Student: An arginine on one of the target's helices sits among aromatic side chains and meets acidic groups from the binder. What is this site? Here are the sequences.

Target: MAQASALDTTSLSELERRVVSRFAETVQDELGADLHGAWLYGSRARGEPRKEESDVDLLVITRAGTDHRQRLYRLLDDVAMAEGASPPFFSVHVHDETWLAQRGEIRSFYIAEVDRDKVVLAGEP

Starting binder: SIIEILKQVYPYFDDEGKELFDKLANTEDPLEIKRIAFDLQDRSSGKVMKKASPEQQEKIDKLFDELEKRIEKIN

This is the structural model for those sequences.
């Protein structure tokens, strides 16, 4: 009950919530100190009504120097399938802290949207 | 130019990507060009990759790598 409170403001379905939660837990377990943060953003994080064409949007920031992209793309697909969800409805972007700092410096519109809306699933804000 | 690189992947853009491209093409301020170009890249690259064949993916990866470098240099 209390552990799901971070997701109470989202418009995730029960199935989507299971996928997102299991993904975040596994990312934390497998990446450990390499994880900066895993964040939900976009319409689901804003609590907007679900639309047929909208994805569940995830961003994972890792420490610099290690490329976790392929590993995390595969993990999200596997978790979605294991929970009985359709993998194409989930989107994860994976970047490191150097990328995040650079996008902050230029006041990236994309990162401004993420910062405005994000729900922290694992790690730091 | 970054416009010419983006034209190579334009057919893969959804409506949002096409709108950002049009906005970019009509922007003169170098700082805003830089911000819009990164925005377009960051939002679109995953979607473009989902549509591409494995051979196309390799070419598109290289185009986005080149794009990142060129956007970085805008002053």
């Amino acid at each position: 009950m209390a552990q799901a409170s971070a997701l109470d403001t989202t418009s995730l379905s029960e199935l989507e919530r299971r996928v997102v939660s299991r993904f975040a837990e596994t990312v934390q377990d497998e990446l450990g100190a390499d994880l900066h943060g895993a964040w939900l953003y976009g319409s689901r994080a804003r609590g907007e009504p679900r639309k047929e064409e909208s994805d569940v949007d995830l961003l994972v920031i890792t420490r610099a120097g290690t490329d976790h992209r392929q590993r995390l793309y595969r993990l999200l697909d596997d978790v979605a399938m294991a929970e009985g969800a359709s993998p194409p409805f989930f989107s994860v972007h994976v970047h490191d802290e150097t990328w995040l700092a650079q996008r902050g410096e230029i006041r990236s519109f994309y990162i401004a949207e993420v910062d405005r809306d994000k729900v922290v699933l694992a790690g730091e804000p | 130019s970054i416009i010419e690189i983006l034209k190579q992947v334009y057919p893969y853009f959804d409506d949002e990507g096409k709108e950002l491209f049009d906005k970019l093409a009509n922007t003169e301020d170098p700082l805003e060009i830089k911000r819009i170009a990164f925005d377009l890249q960051d939002r679109s690259s995953g979607k473009v990759m989902k549509k591409a064949s494995p051979e196309q993916q390799e070419k598109i990866d290289k185009l986005f790598d080149e794009l990142e470098k060129r956007i970085e240099k805008i002053n």

Tutor: That is Arg103 of a nucleotidyltransferase domain-containing protein from Actinomycetota. The 75-residue minibinder approaches it with its third and fourth helices, forming salt bridges through Asp42 and Glu68. The third helix also lies against the target's Ile106, Phe109 and Tyr110. All structures here are computer models, and the outcomes are predictions drawn from them, not measurements.

Student: The first trial changes the binder's arginine 35 to glutamine and serine 45 to arginine. What happens?

Tutor: The pair is predicted to strengthen binding, and this design becomes the current lead. Both positions are on the third helix. Gln35 keeps the hydrogen bonds to the backbone of target Ile106 and Arg107 while removing a positive charge beside Arg107, which may relieve repulsion. Arg45, however, brings a positive charge near target Arg69, where serine had no lasting contact. Neither edit can be credited alone.

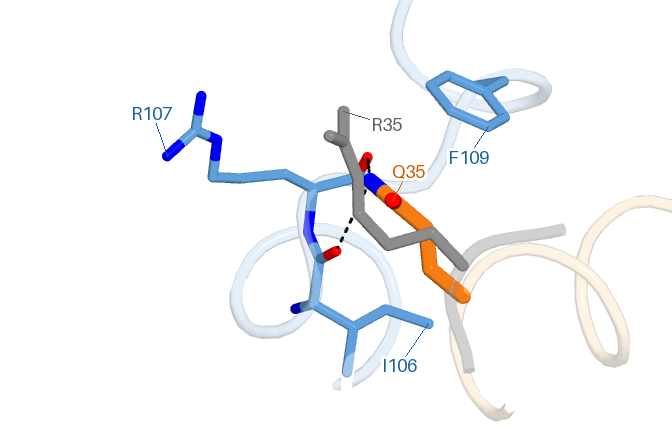
Arginine 35 to glutamine, with the old side chain gray, the new one orange, and target Ile106, Arg107 and Phe109 blue. These views use one predicted model apiece and draw its polar contacts as dashes; the text goes by what most predictions agree on, which may be fewer bonds.

Student: What about glycine 46 to valine, on the same helix?

Tutor: That is a better predicted binder, so the edit joins the current lead. Glycine only grazes target Ser91 and His93, whereas valine rests against both and against Tyr73. Its branched, nonpolar side chain probably fills empty space. Nearby, binder Lys47 gains a salt bridge to target Asp57, although some contacts elsewhere disappear.

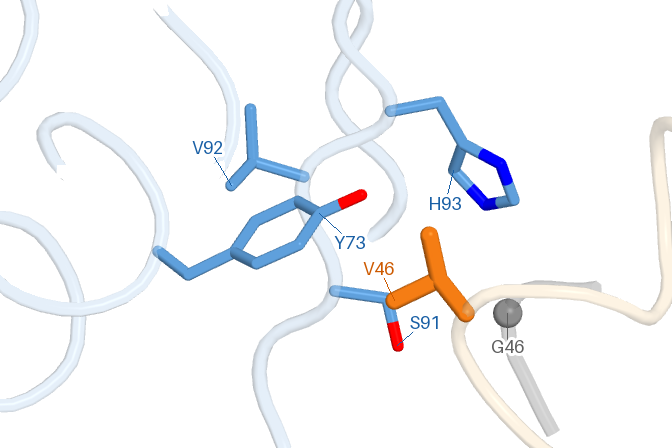
Glycine 46 to valine, with target Tyr73, Ser91, Val92 and His93.

Student: And arginine 43 to alanine?

Tutor: It is predicted to weaken binding greatly. Alanine still touches target Tyr110, but cannot replace arginine's salt bridge to target Glu113. Losing that charge pair and most of the side chain probably explains the drop, and Arg43 stays.

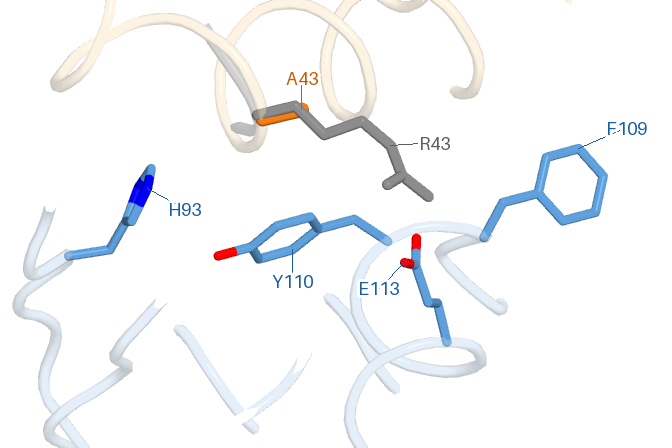
Arginine 43 to alanine, with target Tyr110 and Glu113.

Student: How does phenylalanine 38 to glutamine fare?

Tutor: The result is a far poorer predicted binder. Both side chains lie against target Arg103 and Ile106, but a flat hydrophobic ring presumably covers their nonpolar portions better than a polar amide does. Having the same neighbors need not mean fitting them equally well.

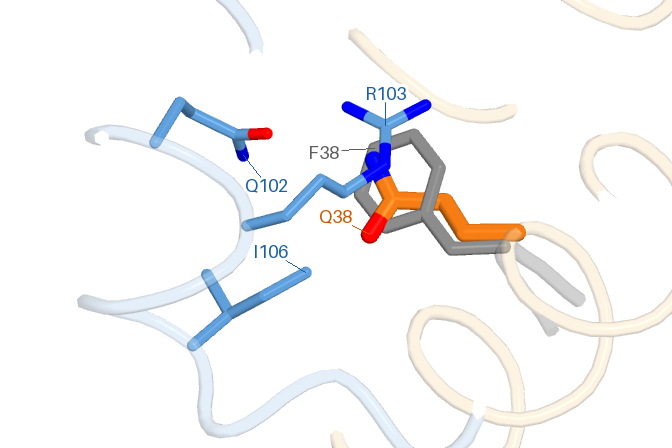
Phenylalanine 38 to glutamine, with target Gln102, Arg103 and Ile106.

Student: What does valine 46 to asparagine do?

Tutor: Predicted binding weakens. Asparagine keeps target Tyr73 and adds a hydrogen bond to the backbone of Val92, but gives up valine's packing against Ser91 and His93. The new bond apparently does not repay that loss.

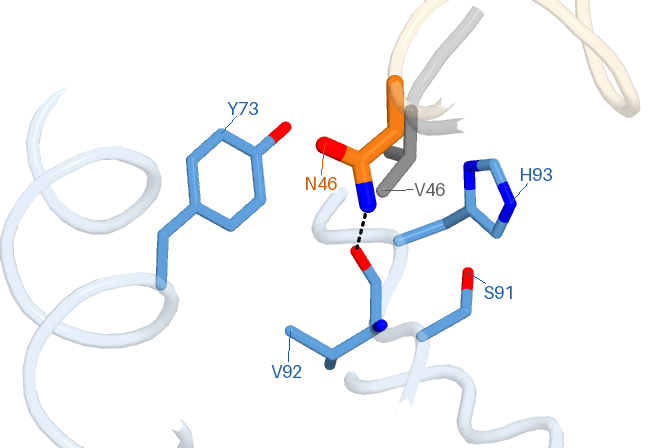
Valine 46 to asparagine, with target Tyr73, Ser91, Val92 and His93.

Student: On the fourth helix, what comes of glutamate 72 to methionine?

Tutor: Predicted binding is essentially unchanged, and the current lead keeps glutamate. A hydrogen bond to target Gln102 becomes a packing contact with the same residue, suggesting that this bond is dispensable.

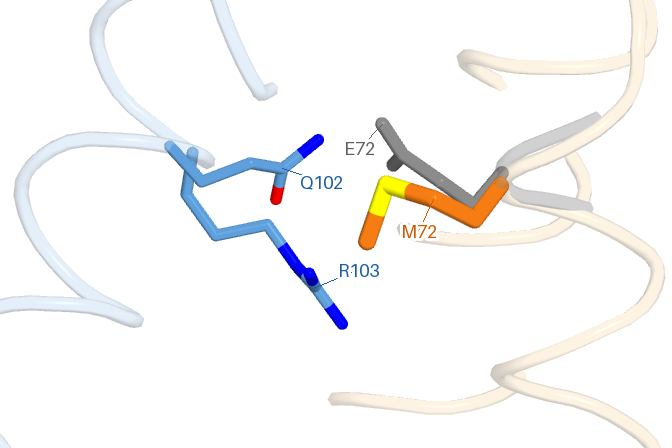
Glutamate 72 to methionine, with target Gln102 and Arg103.

Student: The next trial combines arginine 45 to histidine with lysine 50 to arginine. How does it compare?

Tutor: It is a poorer predicted binder, so neither edit is kept. His45 removes the like charge near target Arg69 but makes little contact. Lys50 has a salt bridge to target Asp55 and hydrogen bonds to Ser91 and the backbone of Pro88 and Phe90; Arg50 trades these for target Asp77 and the backbone of Pro87. This trial alone cannot separate the two effects.

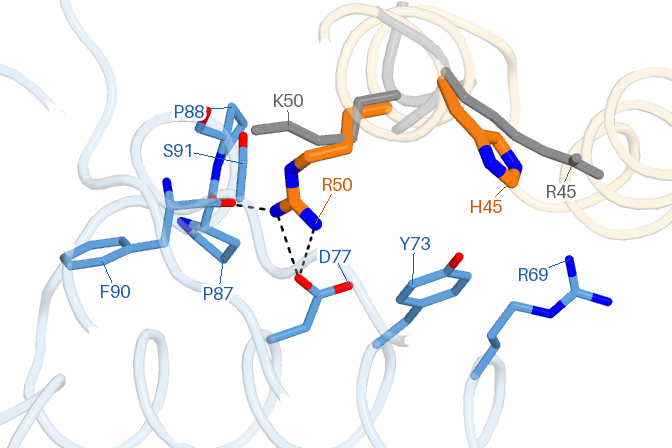
Arginine 45 to histidine and lysine 50 to arginine, with target Arg69, Asp77, Pro87 and Phe90.

Student: What about lysine 34 to alanine together with lysine 47 to tyrosine?

Tutor: Together they are predicted to weaken binding sharply. The model cannot place this binder reliably, so there are no new contacts to interpret. In the current lead, Lys34 only brushes target Ile106, while Lys47 lies against target Asp55 and pairs with Asp57. That makes losing Lys47 the likelier cause, though this is an inference.

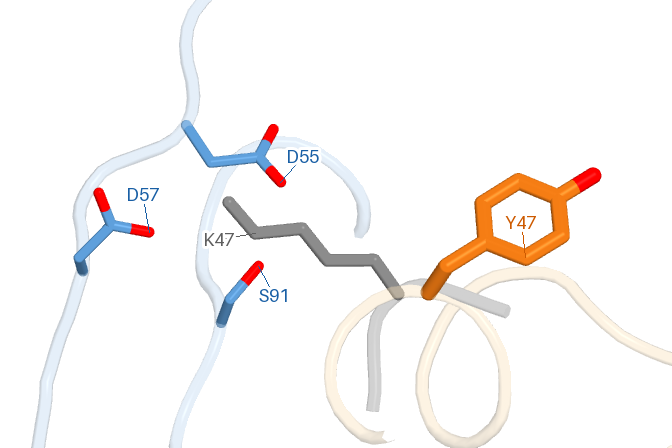
Lysine 47 to tyrosine, with target Asp55, Asp57 and Ser91.

Student: And aspartate 42 to isoleucine?

Tutor: This is a much poorer predicted binder. Isoleucine fits against target His93, Trp99 and Tyr110, but the salt bridge to Arg103 and the hydrogen bond from the binder's backbone to His93 are gone. Binder Arg43 also loses its contacts. Despite the aromatic surroundings, this position seems to need a charge that complements target Arg103.

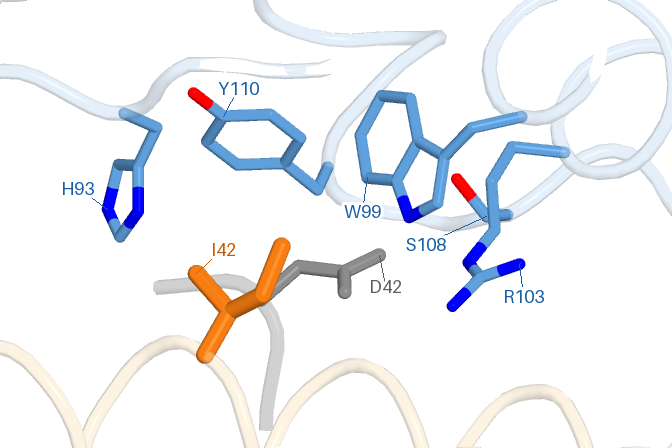
Aspartate 42 to isoleucine, with target His93, Trp99, Arg103 and Tyr110.

Student: Returning to position 43, what happens with arginine 43 to tyrosine?

Tutor: Binding is predicted to weaken, though less than with alanine. Tyrosine lies against target Tyr110 and hydrogen bonds to Glu113. A neutral hydrogen bond appears to be only a partial substitute for arginine's salt bridge.

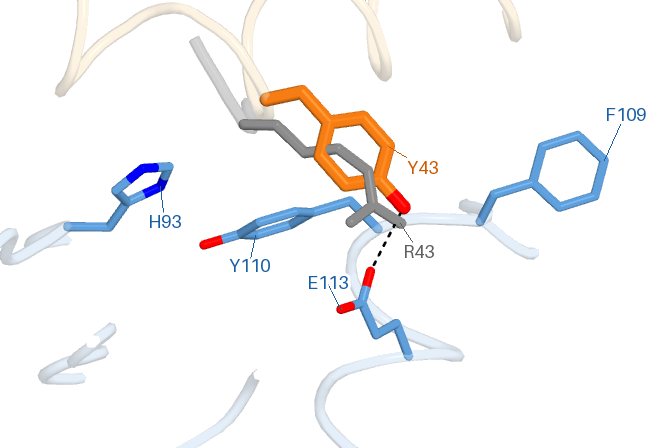
Arginine 43 to tyrosine, with target Tyr110 and Glu113.

Student: What does lysine 50 to arginine do by itself?

Tutor: It leaves predicted binding about the same, and lysine stays. Arginine retains contact with target Pro88 and the Phe90 backbone, while binder Lys47 takes over the salt bridge to target Asp55. The earlier paired loss therefore points toward histidine at position 45, alone or in combination with this edit.

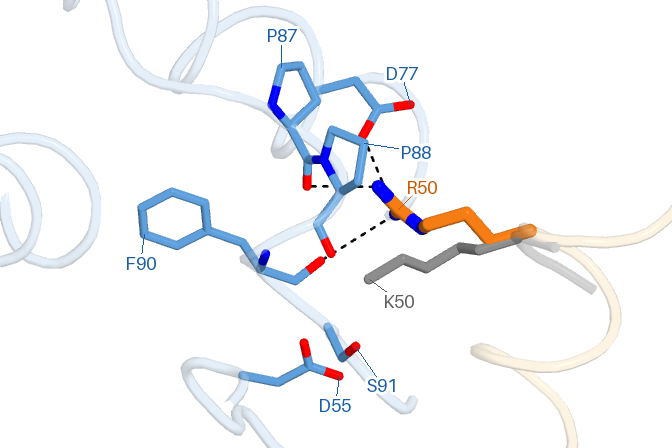
Lysine 50 to arginine, with target Asp55, Pro88, Phe90 and Ser91.

Student: How about phenylalanine 38 to tryptophan?

Tutor: That makes a poorer predicted binder. Tryptophan still meets target Arg103 and Ile106, and binder Glu72 loses its seemingly dispensable bond to target Gln102. The contacts do not really explain the result; perhaps the larger ring fits less well.

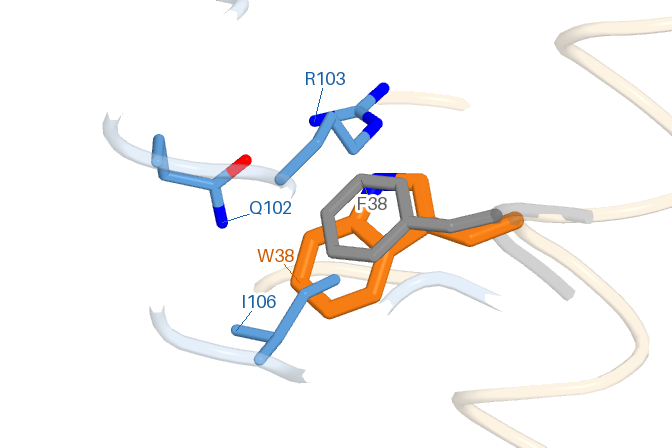
Phenylalanine 38 to tryptophan, with target Gln102, Arg103 and Ile106.

Student: And valine 46 to aspartate?

Tutor: The edit is predicted to weaken binding severely. Aspartate touches target Tyr73 and His93, as valine does, and even hydrogen bonds to Ser91 and His93. However, burying a charge means stripping away its water, which probably costs more than those bonds return. That would also fit the milder loss with neutral asparagine.

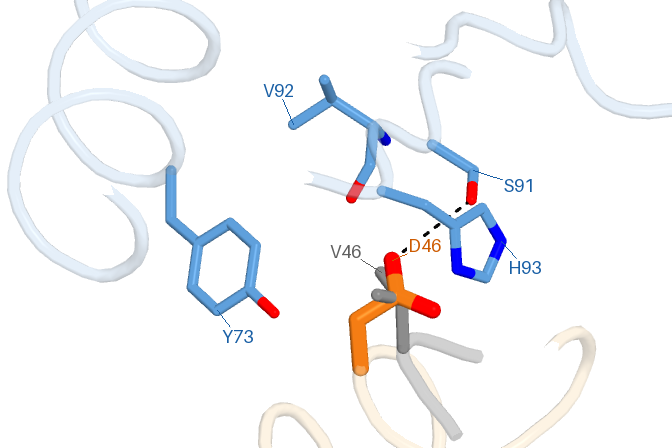
Valine 46 to aspartate, with target Tyr73, Ser91 and His93.

Student: What if arginine 43 to phenylalanine comes with valine 46 to proline?

Tutor: The combination is a poorer predicted binder. Phe43 lies against target Phe109 and Tyr110 but cannot pair with Glu113. Of valine's target partners, Pro46 keeps only His93, and proline can also distort a helix. Either edit could contribute, and neither is carried forward.

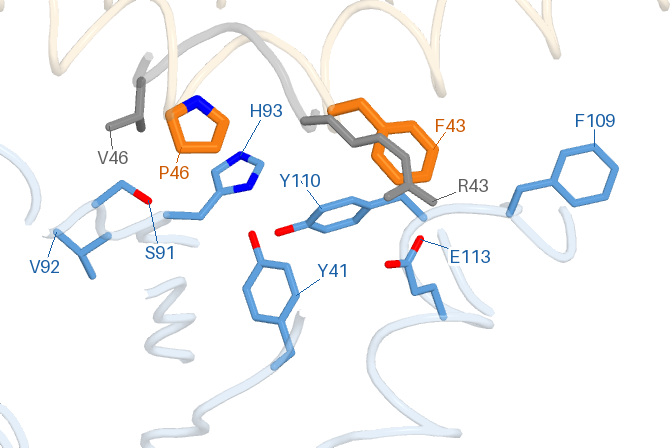
Arginine 43 to phenylalanine and valine 46 to proline, with target His93, Phe109, Tyr110 and Glu113.

Student: What comes of methionine 49 to arginine?

Tutor: It is predicted to strengthen binding and enters the current lead. Methionine at this third-helix position has no consistent partner, whereas arginine lies along target Tyr73 and hydrogen bonds to Gln70. Its long stem and polar tip seem suited to doing both. Binder Asp61 also gains a hydrogen bond to target Gln70.

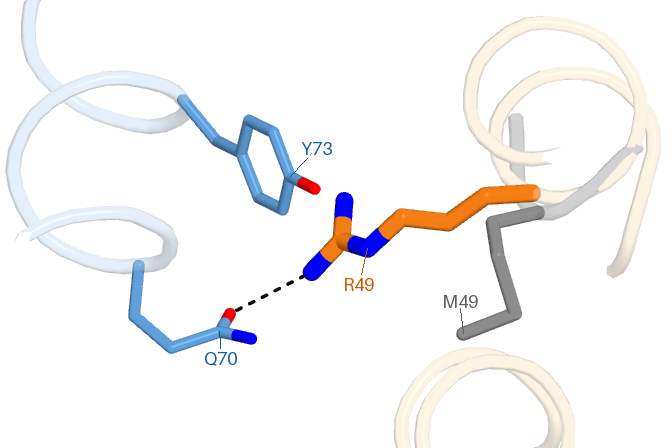
Methionine 49 to arginine, with target Gln70 and Tyr73.

Student: From there, how do arginine 49 to histidine and lysine 50 to leucine fare?

Tutor: They give a far poorer predicted binder. His49 keeps target Tyr73 but loses Gln70. Leu50 only skims target Phe90 and Ser91, with none of lysine's hydrogen bonds or its salt bridge. The lost polar contacts probably matter, but each edit's share is unknown.

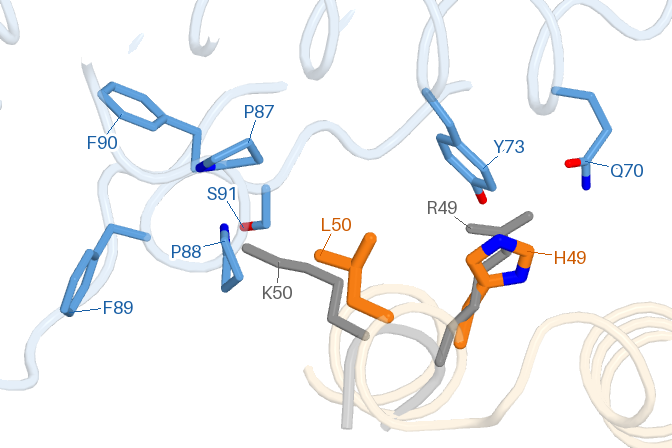
Arginine 49 to histidine and lysine 50 to leucine, with target Gln70, Tyr73, Phe90 and Ser91.

Student: What about aspartate 65 to lysine, on the fourth helix?

Tutor: Reversing that charge is predicted to weaken binding. Aspartate forms a salt bridge with target Arg69, while lysine finds no stable partner, plausibly because that arginine repels it.

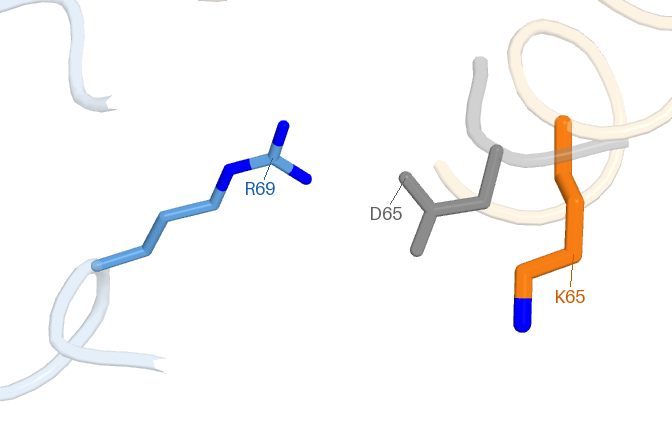
Aspartate 65 to lysine, with target Arg69.

Student: And lysine 47 to methionine?

Tutor: Predicted binding is much weaker, so the current lead stands. Methionine is similar in length but uncharged, and it loses lysine's contacts with target Asp55 and Asp57. Binder Asp42, Arg43 and Val46 lose contacts too, suggesting that Lys47 helps seat the whole helix.

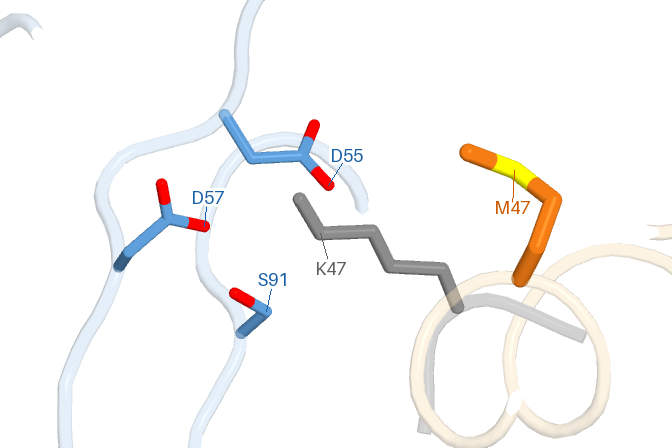
Lysine 47 to methionine, with target Asp55, Asp57 and Ser91.

Student: Which design is best overall?

Tutor: The one carrying arginine 35 to glutamine, serine 45 to arginine, glycine 46 to valine and methionine 49 to arginine. It is a far better predicted binder than the start, and its interface is modeled with confidence.

Final binder: SIIEILKQVYPYFDDEGKELFDKLANTEDPLEIKQIAFDLQDRSRVKVRKKASPEQQEKIDKLFDELEKRIEKIN

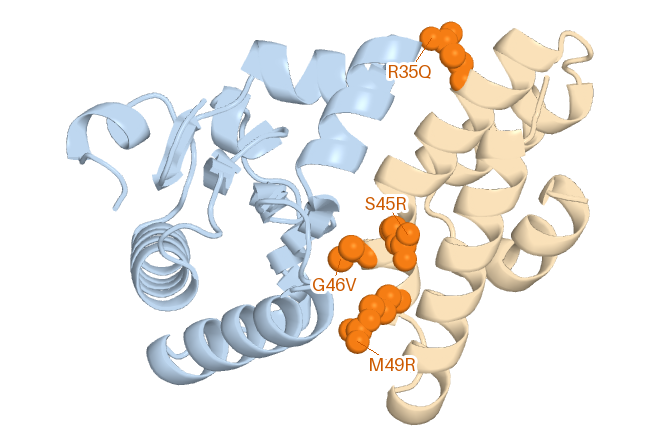
The final complex, with the target pale blue, the binder pale orange, and side chains that differ from the start as orange spheres.

Student: So what does this target want from a binder?

Tutor: The predictions favor a third helix whose charges complement the target's: binder Asp42 against target Arg103, Arg43 against Glu113, and Lys47 against Asp55 and Asp57. Binder position 50 accepts lysine or arginine to reach the target's backbone at Phe90. On the fourth helix, binder Asp65 and Glu68 pair with target Arg69 and Arg103, though Glu68 is untested.

For fit, they favor phenylalanine at binder position 38, compact nonpolar valine at 46, and arginine at 49 to span target Tyr73 and Gln70. Binder Gln35 and Asp39 hydrogen bond to the target's backbone, but Asp39 is never varied, and Gln35 arrives only together with Arg45.

The predictions argue against removing the charges at binder positions 42, 43 and 47, reversing the one at 65, putting a polar or charged group at 46, or replacing Phe38 with an amide or a larger ring. At this site, an added hydrogen bond does not appear to make up for lost packing or a broken salt bridge.